The target is a DUF3846 domain-containing protein from Mycobacteriaceae, and the sequence used here may be just one domain of it.

Target sequence: MSLVKALVLTPYDQQLPNLPIVTIDTDNGGLRAIVGGWLEHIYGELGGDEVTVIVNEEGLKWGLPPNRLASSLIRELAPPEQSNLIGTAVVVGLKDDEYIDVTDQVIEWYRSVSQQ

The binder is a 71-residue miniprotein with three helices.

Starting binder: HLSPEEAKLWQDEEFFNLWIEVMQEVAKEFAEKDPDYEDDEEALQKFFQAAEQKMMELIEIFLALKEAEAQ

Backbone model:
Amino acid sequence: MSLVKALVLTPYDQQLPNLPIVTIDTDNGGLRAIVGGWLEHIYGELGGDEVTVIVNEEGLKWGLPPNRLASSLIRELAPPEQSNLIGTAVVVGLKDDEYIDVTDQVIEWYRSVSQQ
Amino acid sequence: HLSPEEAKLWQDEEFFNLWIEVMQEVAKEFAEKDPDYEDDEEALQKFFQAAEQKMMELIEIFLALKEAEAQ
Repeated sequence: MSLVKALVLTPYDQQLPNLPIVTIDTDNGGLRAIVGGWLEHIYGELGGDEVTVIVNEEGLKWGLPPNRLASSLIRELAPPEQSNLIGTAVVVGLKDDEYIDVTDQVIEWYRSVSQQ
Repeated sequence: HLSPEEAKLWQDEEFFNLWIEVMQEVAKEFAEKDPDYEDDEEALQKFFQAAEQKMMELIEIFLALKEAEAQ
């Protein structure tokens, strides 16, 4: 059991929720259940901290809606990623190739775009 | 193809938190029945179908509850 705090961004929100941070067990396939398919990882750094944004690899094939907020996050990473992400996105930190809790830099980003 | 009512559910904190918990319960149930289900493409496809089905059931339950509360 590997419990990790994650920021979960759904593409269905028209108004941003107050801080969608949840605890996910990353060992049992909970990530796959939440994204609804095979995992695709986007990697980068935000404020010097490693971040990964996890989405459904086959989101376009499944006709999932675009995720504008998650797409804007990956454009702010170093290196910036220009892809348009599809479906639900799960954001966690990385350390030594292991998932860790979502970083304070990501939380601050979310608060700034949600005007909190 | 979400209806306006379905899209509004995703803004509901109670629905969102329960959805997260239910999706993880589906994963736990599959792992308990078959610890190697993630190594078999057919078994993994059944897992994705079960997770989607449970999500749709949860949506239906919450829509019914919201309708009852409005009456």

The site on the target spans a loop from T10 to P20, strand residues including V8 and V22, and a short helix carrying R32, A33 and I34, followed by G36, G37 and W38. The binder's first helix lies by the loop, its second crosses the strands, and its third meets the short helix and W38. All structures and binding changes described here are computed predictions, and none has been confirmed by measurement. Every mutation is in the binder.

## Position 11

Q: What does Q11N do to the starting design?

A: It is expected to enhance affinity. In the binder's first helix, Q11 only grazes the target loop. N11 hydrogen-bonds to the backbone of target D13 and Q15 and rests against Q14 and Q15, so the shorter side chain seems to place its amide better. This becomes the best design so far.

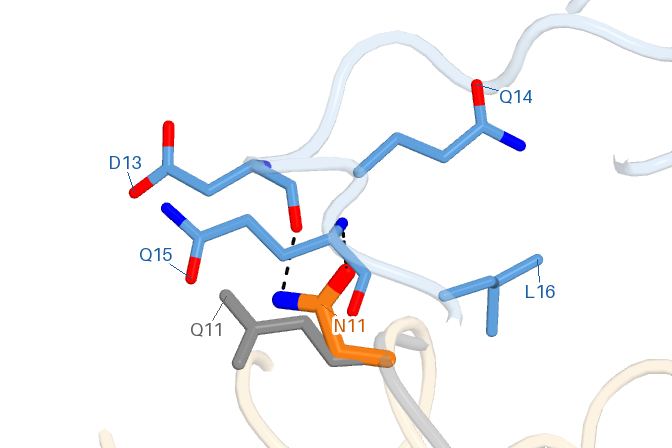
Q11N beside target D13, Q14, Q15 and L16, with the old side chain gray, the new one orange and target residues blue. Throughout, dashed lines are the polar contacts of just the one model drawn; the text counts only contacts that most of the models share.

## Positions 2 and 48

Q: What happens with L2G and F48Q together?

A: The mutant scores far below the best design so far and is dropped. Near the binder's N-terminus, glycine gives up leucine's contact with target Y12. In the third helix, F48 lies against target R32, G37 and W38, whereas glutamine hardly reaches that patch. Either loss of hydrophobic contact could be responsible.

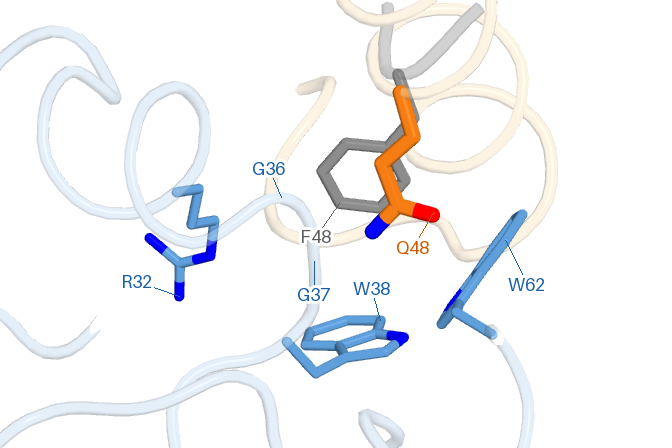
F48Q with target R32, G36, G37, W38 and W62.

## Position 16

Q: How does F16E fare on its own?

A: It brings a large predicted loss and is discarded. F16, in the second helix, covers target V8, T10, L16, P20 and V22. The mutant cannot be placed reliably on the target, probably because a charged carboxylate is a poor substitute for a ring on this mostly nonpolar surface.

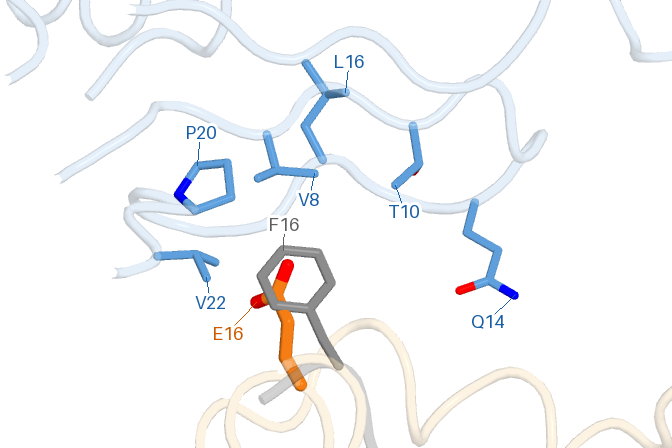
F16E with target V8, T10, L16, P20 and V22.

## Positions 8, 10 and 17

Q: What about K8A, W10F and N17Y?

A: Predicted binding is improved, and all three are carried forward. N17 in the second helix only brushes target V22, while tyrosine packs against it and hydrogen-bonds to the target's L19 backbone. In the first helix, F10 keeps tryptophan's contact with target Y12, and position 8 makes no lasting contact either way. Y17 is a plausible source of the gain, but it is not tested alone.

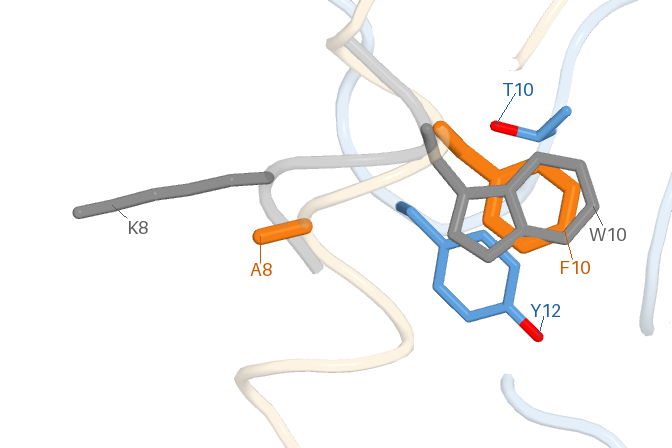
W10F and K8A, shown with target T10 and Y12.

## Positions 7, 13, 16 and 44

Q: Where do A7K, E13D, F16Y and L44D lead?

A: They are expected to reduce affinity, so none is kept. K7 still touches target Y12, but the shorter D13 loses glutamate's contacts with target P17 and N18. Y16 hydrogen-bonds to the target's V8 backbone while retaining only P20 from phenylalanine's packing. D44 trades leucine's packing on target W38 for a hydrogen bond to it and a salt bridge with R32. The new polar bonds apparently do not repay what is lost.

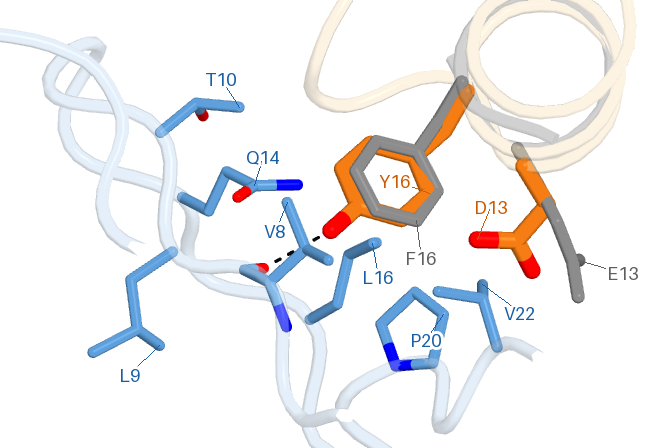
F16Y and E13D, shown with target V8, T10, L16 and P20.

## Positions 37 and 44

Q: What is the effect of Y37F with L44M?

A: The pair gives a predicted gain and joins the best design so far. In the loop before the third helix, F37 lacks tyrosine's hydroxyl and loses its hydrogen bond to the target's N28 backbone. M44 rests on target W38, as leucine does. Elsewhere, binder M23 picks up target I34 and binder F47 picks up G29, which may reflect a snugger fit. Neither mutation can be credited separately.

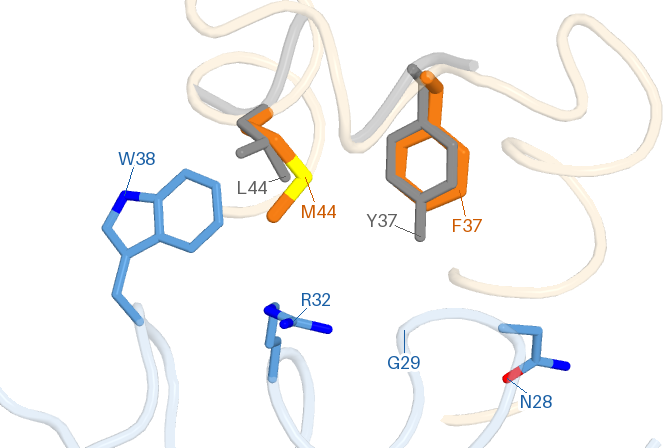
L44M and Y37F with target N28, G29, R32 and W38.

## Position 28

Q: Does K28N change anything?

A: Predicted binding is essentially unchanged, and lysine stays. This second-helix lysine scarcely meets the target's own N28, and the new asparagine hydrogen-bonds to it. A bond at the edge of the site may be worth little more than the bonds to water it replaces.

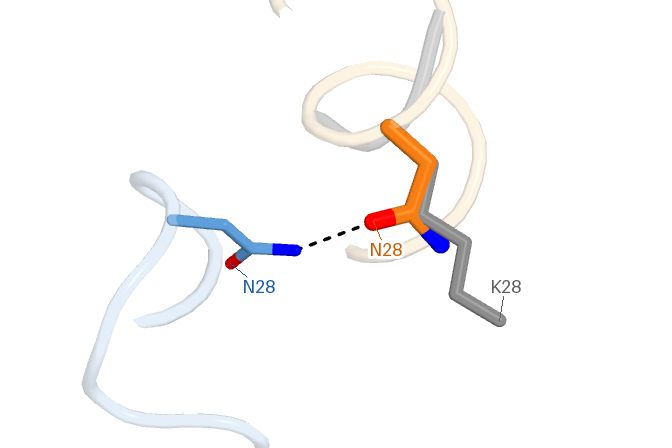
K28N next to target N28.

## Positions 24, 28, 38 and 48

Q: How do Q24L, K28D, E38V and F48T perform together?

A: They are expected to reduce affinity sharply and are not adopted. In the second helix, L24 touches target G30 and I34 but cannot make glutamine's hydrogen bonds to the T23 and D25 backbone. In the binder's loop, V38 loses glutamate's salt bridge with target R32. The small T48 no longer reaches target R32 or W38. D28 does hydrogen-bond to target N28, but any of the other changes could outweigh that.

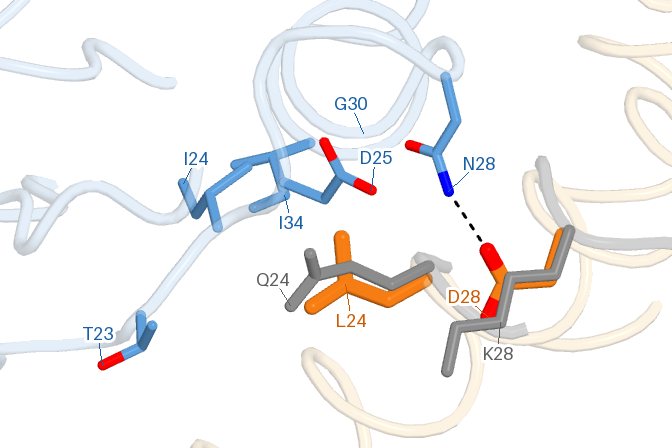
Q24L and K28D with target T23, I24, D25, N28, G30 and I34.

## Positions 60, 61 and 65

Q: What comes of E60D, I61E and L65M?

A: The mutant scores about level with the best design so far and is not kept. All three sit late in the third helix, where neither old nor new side chains engage the target.

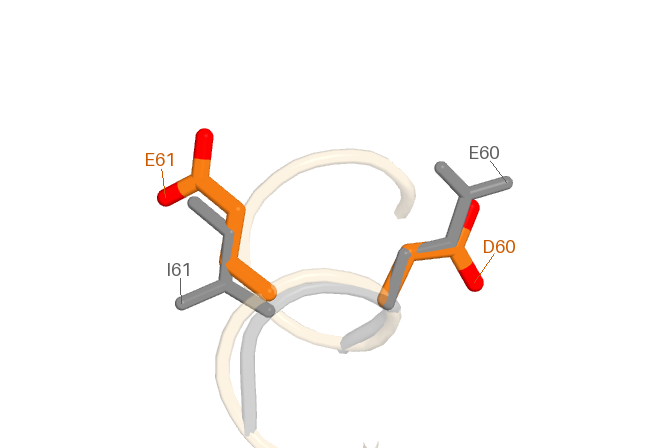
E60D and I61E, with no target residue close enough to draw.

## Positions 10, 37 and 44

Q: And F10E, F37H and M44Y?

A: The result is a large predicted loss, so the set is dropped. E10 still touches target Y12, but binder L2 and A7 both lose hold of that ring, suggesting that a charge disturbs this nonpolar cluster. H37 has no lasting target contact. Y44 adds packing on target R32 and G37 and a hydrogen bond to the G37 backbone, yet these extra contacts do not rescue the combination.

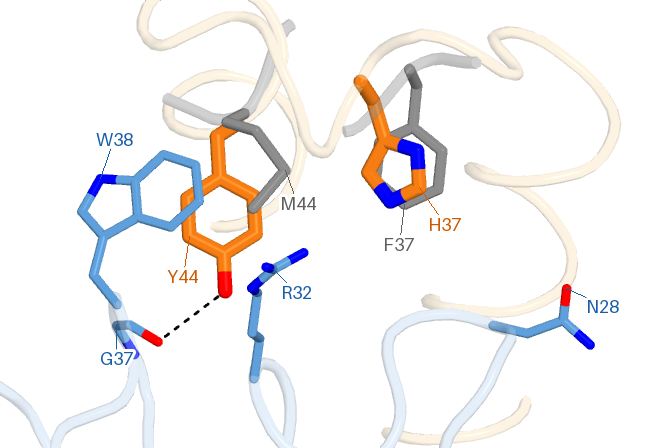
M44Y and F37H with target N28, R32, G37 and W38.

## Positions 24, 38 and 48

Q: What do Q24R, E38Q and F48M do?

A: Predicted binding is greatly reduced, and none is retained. R24 keeps the hydrogen bond to the target's T23 backbone but loses D25 and I24. Neutral Q38 replaces the salt bridge with hydrogen bonds to target R32 and the D27 backbone. M48 touches target G37 and W38 but not R32 or G36. Each preserves only part of the original interaction, and their shares of the loss are unknown.

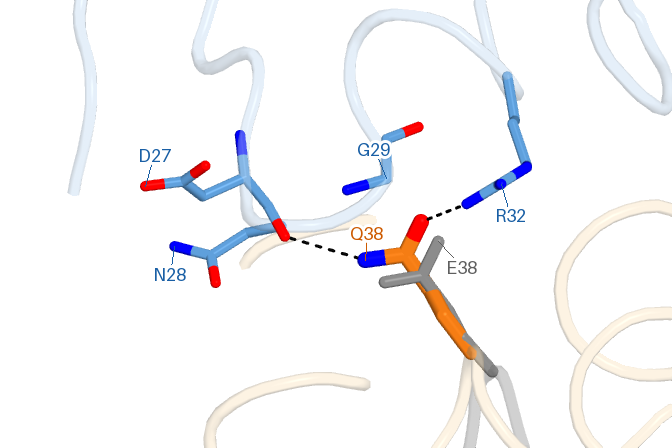
E38Q with target D27, N28, G29 and R32.

## Positions 7, 16 and 27

Q: How does the design respond to A7H, F16H and A27I?

A: It scores far below the best design so far, which stands. No dependable bound arrangement emerges, so there are no new contacts to inspect. Histidine may be too polar for the target's V8 and P20 surface, and larger residues may crowd the spots where A7 meets target Y12 and A27 meets N28 and G29.

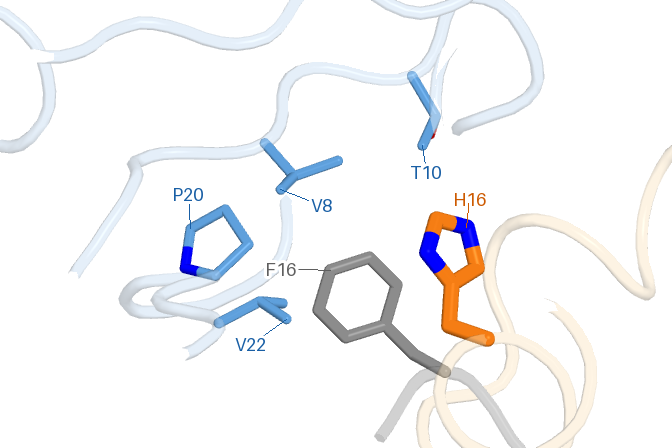
F16H with target V8, T10, P20 and V22.

## Positions 60 and 67

Q: What follows from E60D plus E67A?

A: Predicted affinity stays about the same, and the pair is left out. Both third-helix positions are clear of the target before and after, so shortening one acid and removing another has little to act on.

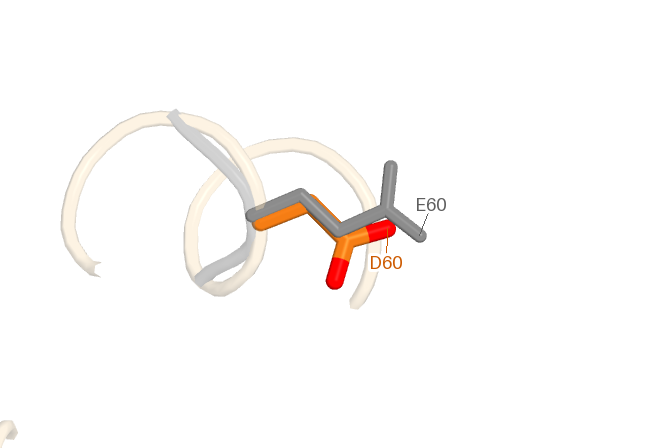
E60D, with no target residue near enough to show.

## Positions 54 and 61

Q: How about K54R with I61E?

A: There is no clear predicted gain or loss, and neither is kept. One preserves a positive charge and the other adds a negative one, but neither third-helix position holds a contact with the target.

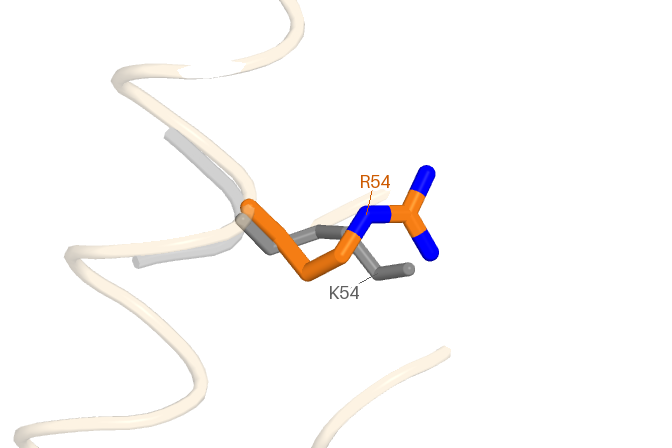
K54R, with no target residue within drawing range.

## Positions 13 and 27

Q: What happens when E13N is paired with A27Y?

A: A large predicted loss follows, and both are discarded. N13 keeps glutamate's hydrogen bond to target N18. Y27 meets target N28 and G29 as alanine does, but binder F16, M23 and F47 lose their contacts with target T10, I34 and G29, respectively. The bulky ring may prop the second helix away, though it is not tested alone.

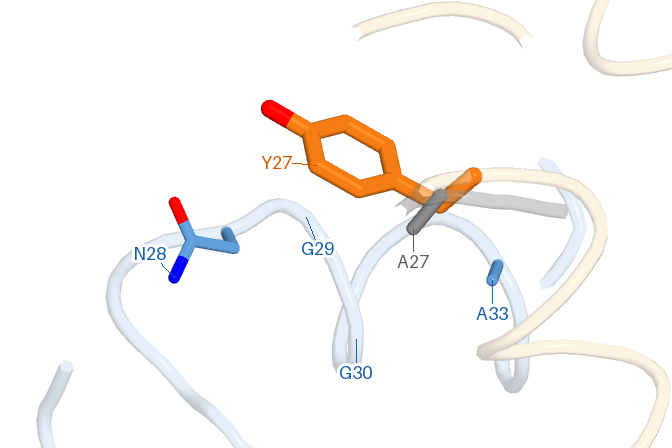
A27Y with target N28, G29, G30 and A33.

## Positions 28 and 33

Q: What does K28N do alongside K33A?

A: Predicted binding holds roughly steady, and the best design so far stays in place. The new asparagine again hydrogen-bonds to target N28 without evident benefit. Position 33, further along the second helix, stays off the target as lysine or alanine.

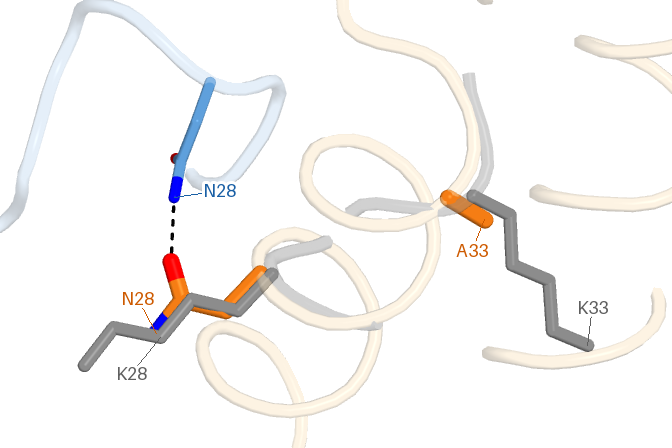
K28N and K33A, shown with target N28.

## Positions 45 and 60

Q: What is the outcome of Q45E and E60D?

A: The mutant scores about the same and is set aside. Q45 in the third helix only skims target W38, so glutamate has little to give up when that touch disappears. D60 remains away from the target.

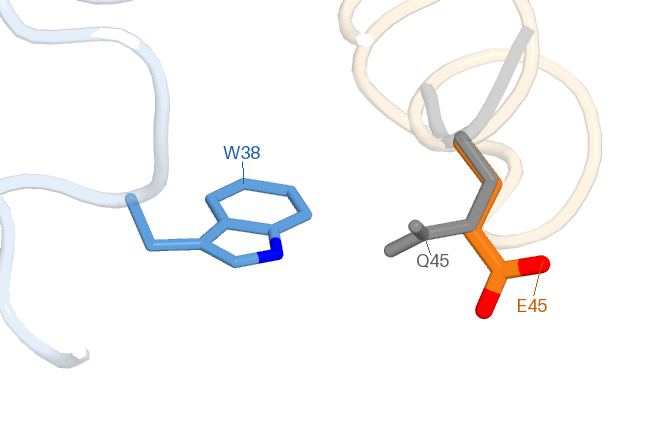
Q45E near target W38.

## Positions 3, 43, 51 and 67

Q: What do S3T, A43V, A51L and E67A do together?

A: They are expected to enhance affinity, and all are kept. Only position 51, in the third helix, touches the target, with leucine offering A33 more nonpolar surface than alanine does. Binder E38 and M44 gain packing on target R32, and binder A31 reaches N28, while the M23 and F47 contacts gained earlier lapse. L51 may drive the shift, but the contacts do not settle which mutation helps.

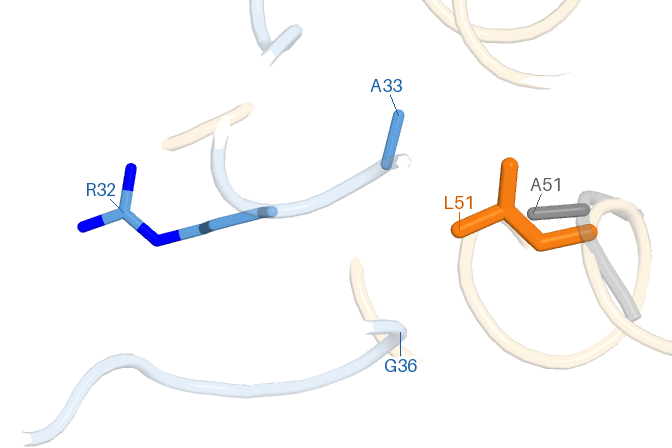
A51L with target R32, A33 and G36.

## What the target wants

That last mutant is the best design overall, with a confidently modelled interface and predicted binding far above the start. It carries S3T, K8A, W10F, Q11N, N17Y, Y37F, A43V, L44M, A51L and E67A.

Final binder: HLTPEEAALFNDEEFFYLWIEVMQEVAKEFAEKDPDFEDDEEVMQKFFQALEQKMMELIEIFLALKAAEAQ

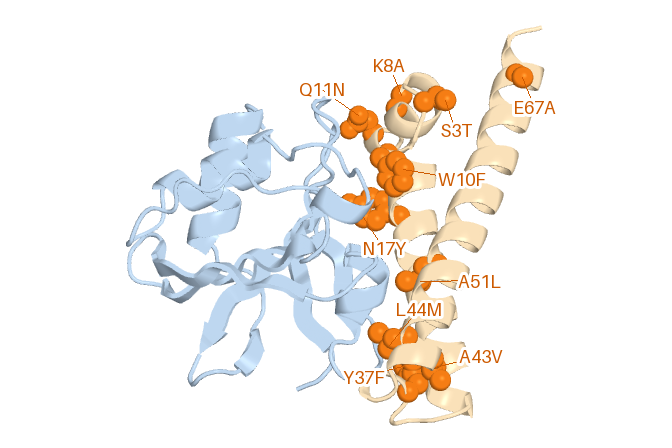
The final complex, with the target pale blue, the binder pale orange and side chains that differ from the start as orange spheres.

The predictions favor nonpolar cover for the target's V8, P20, V22 and I34, supplied by binder F16 and I20, with Y17 alongside. Around target A33 and W38, they favor hydrophobic M44, F47, F48 and L51. Binder L2, A7 and F10 cluster on target Y12.

The favored polar residues have specific partners. Binder Q24 bonds to the target's T23 and D25 backbone, and binder E38 pairs with R32. Asparagine is preferred to glutamine at position 11, although in the final model it keeps only its packing on target Q14.

The clearest thing to avoid is an acid at binder position 16. Evidence from combined mutations also argues for keeping F48, Q24 and E38, keeping position 27 small opposite target G29, and leaving positions 10 and 44 uncharged. An added hydrogen bond to target N28, or changes confined to the far end of the third helix, offer little predicted benefit.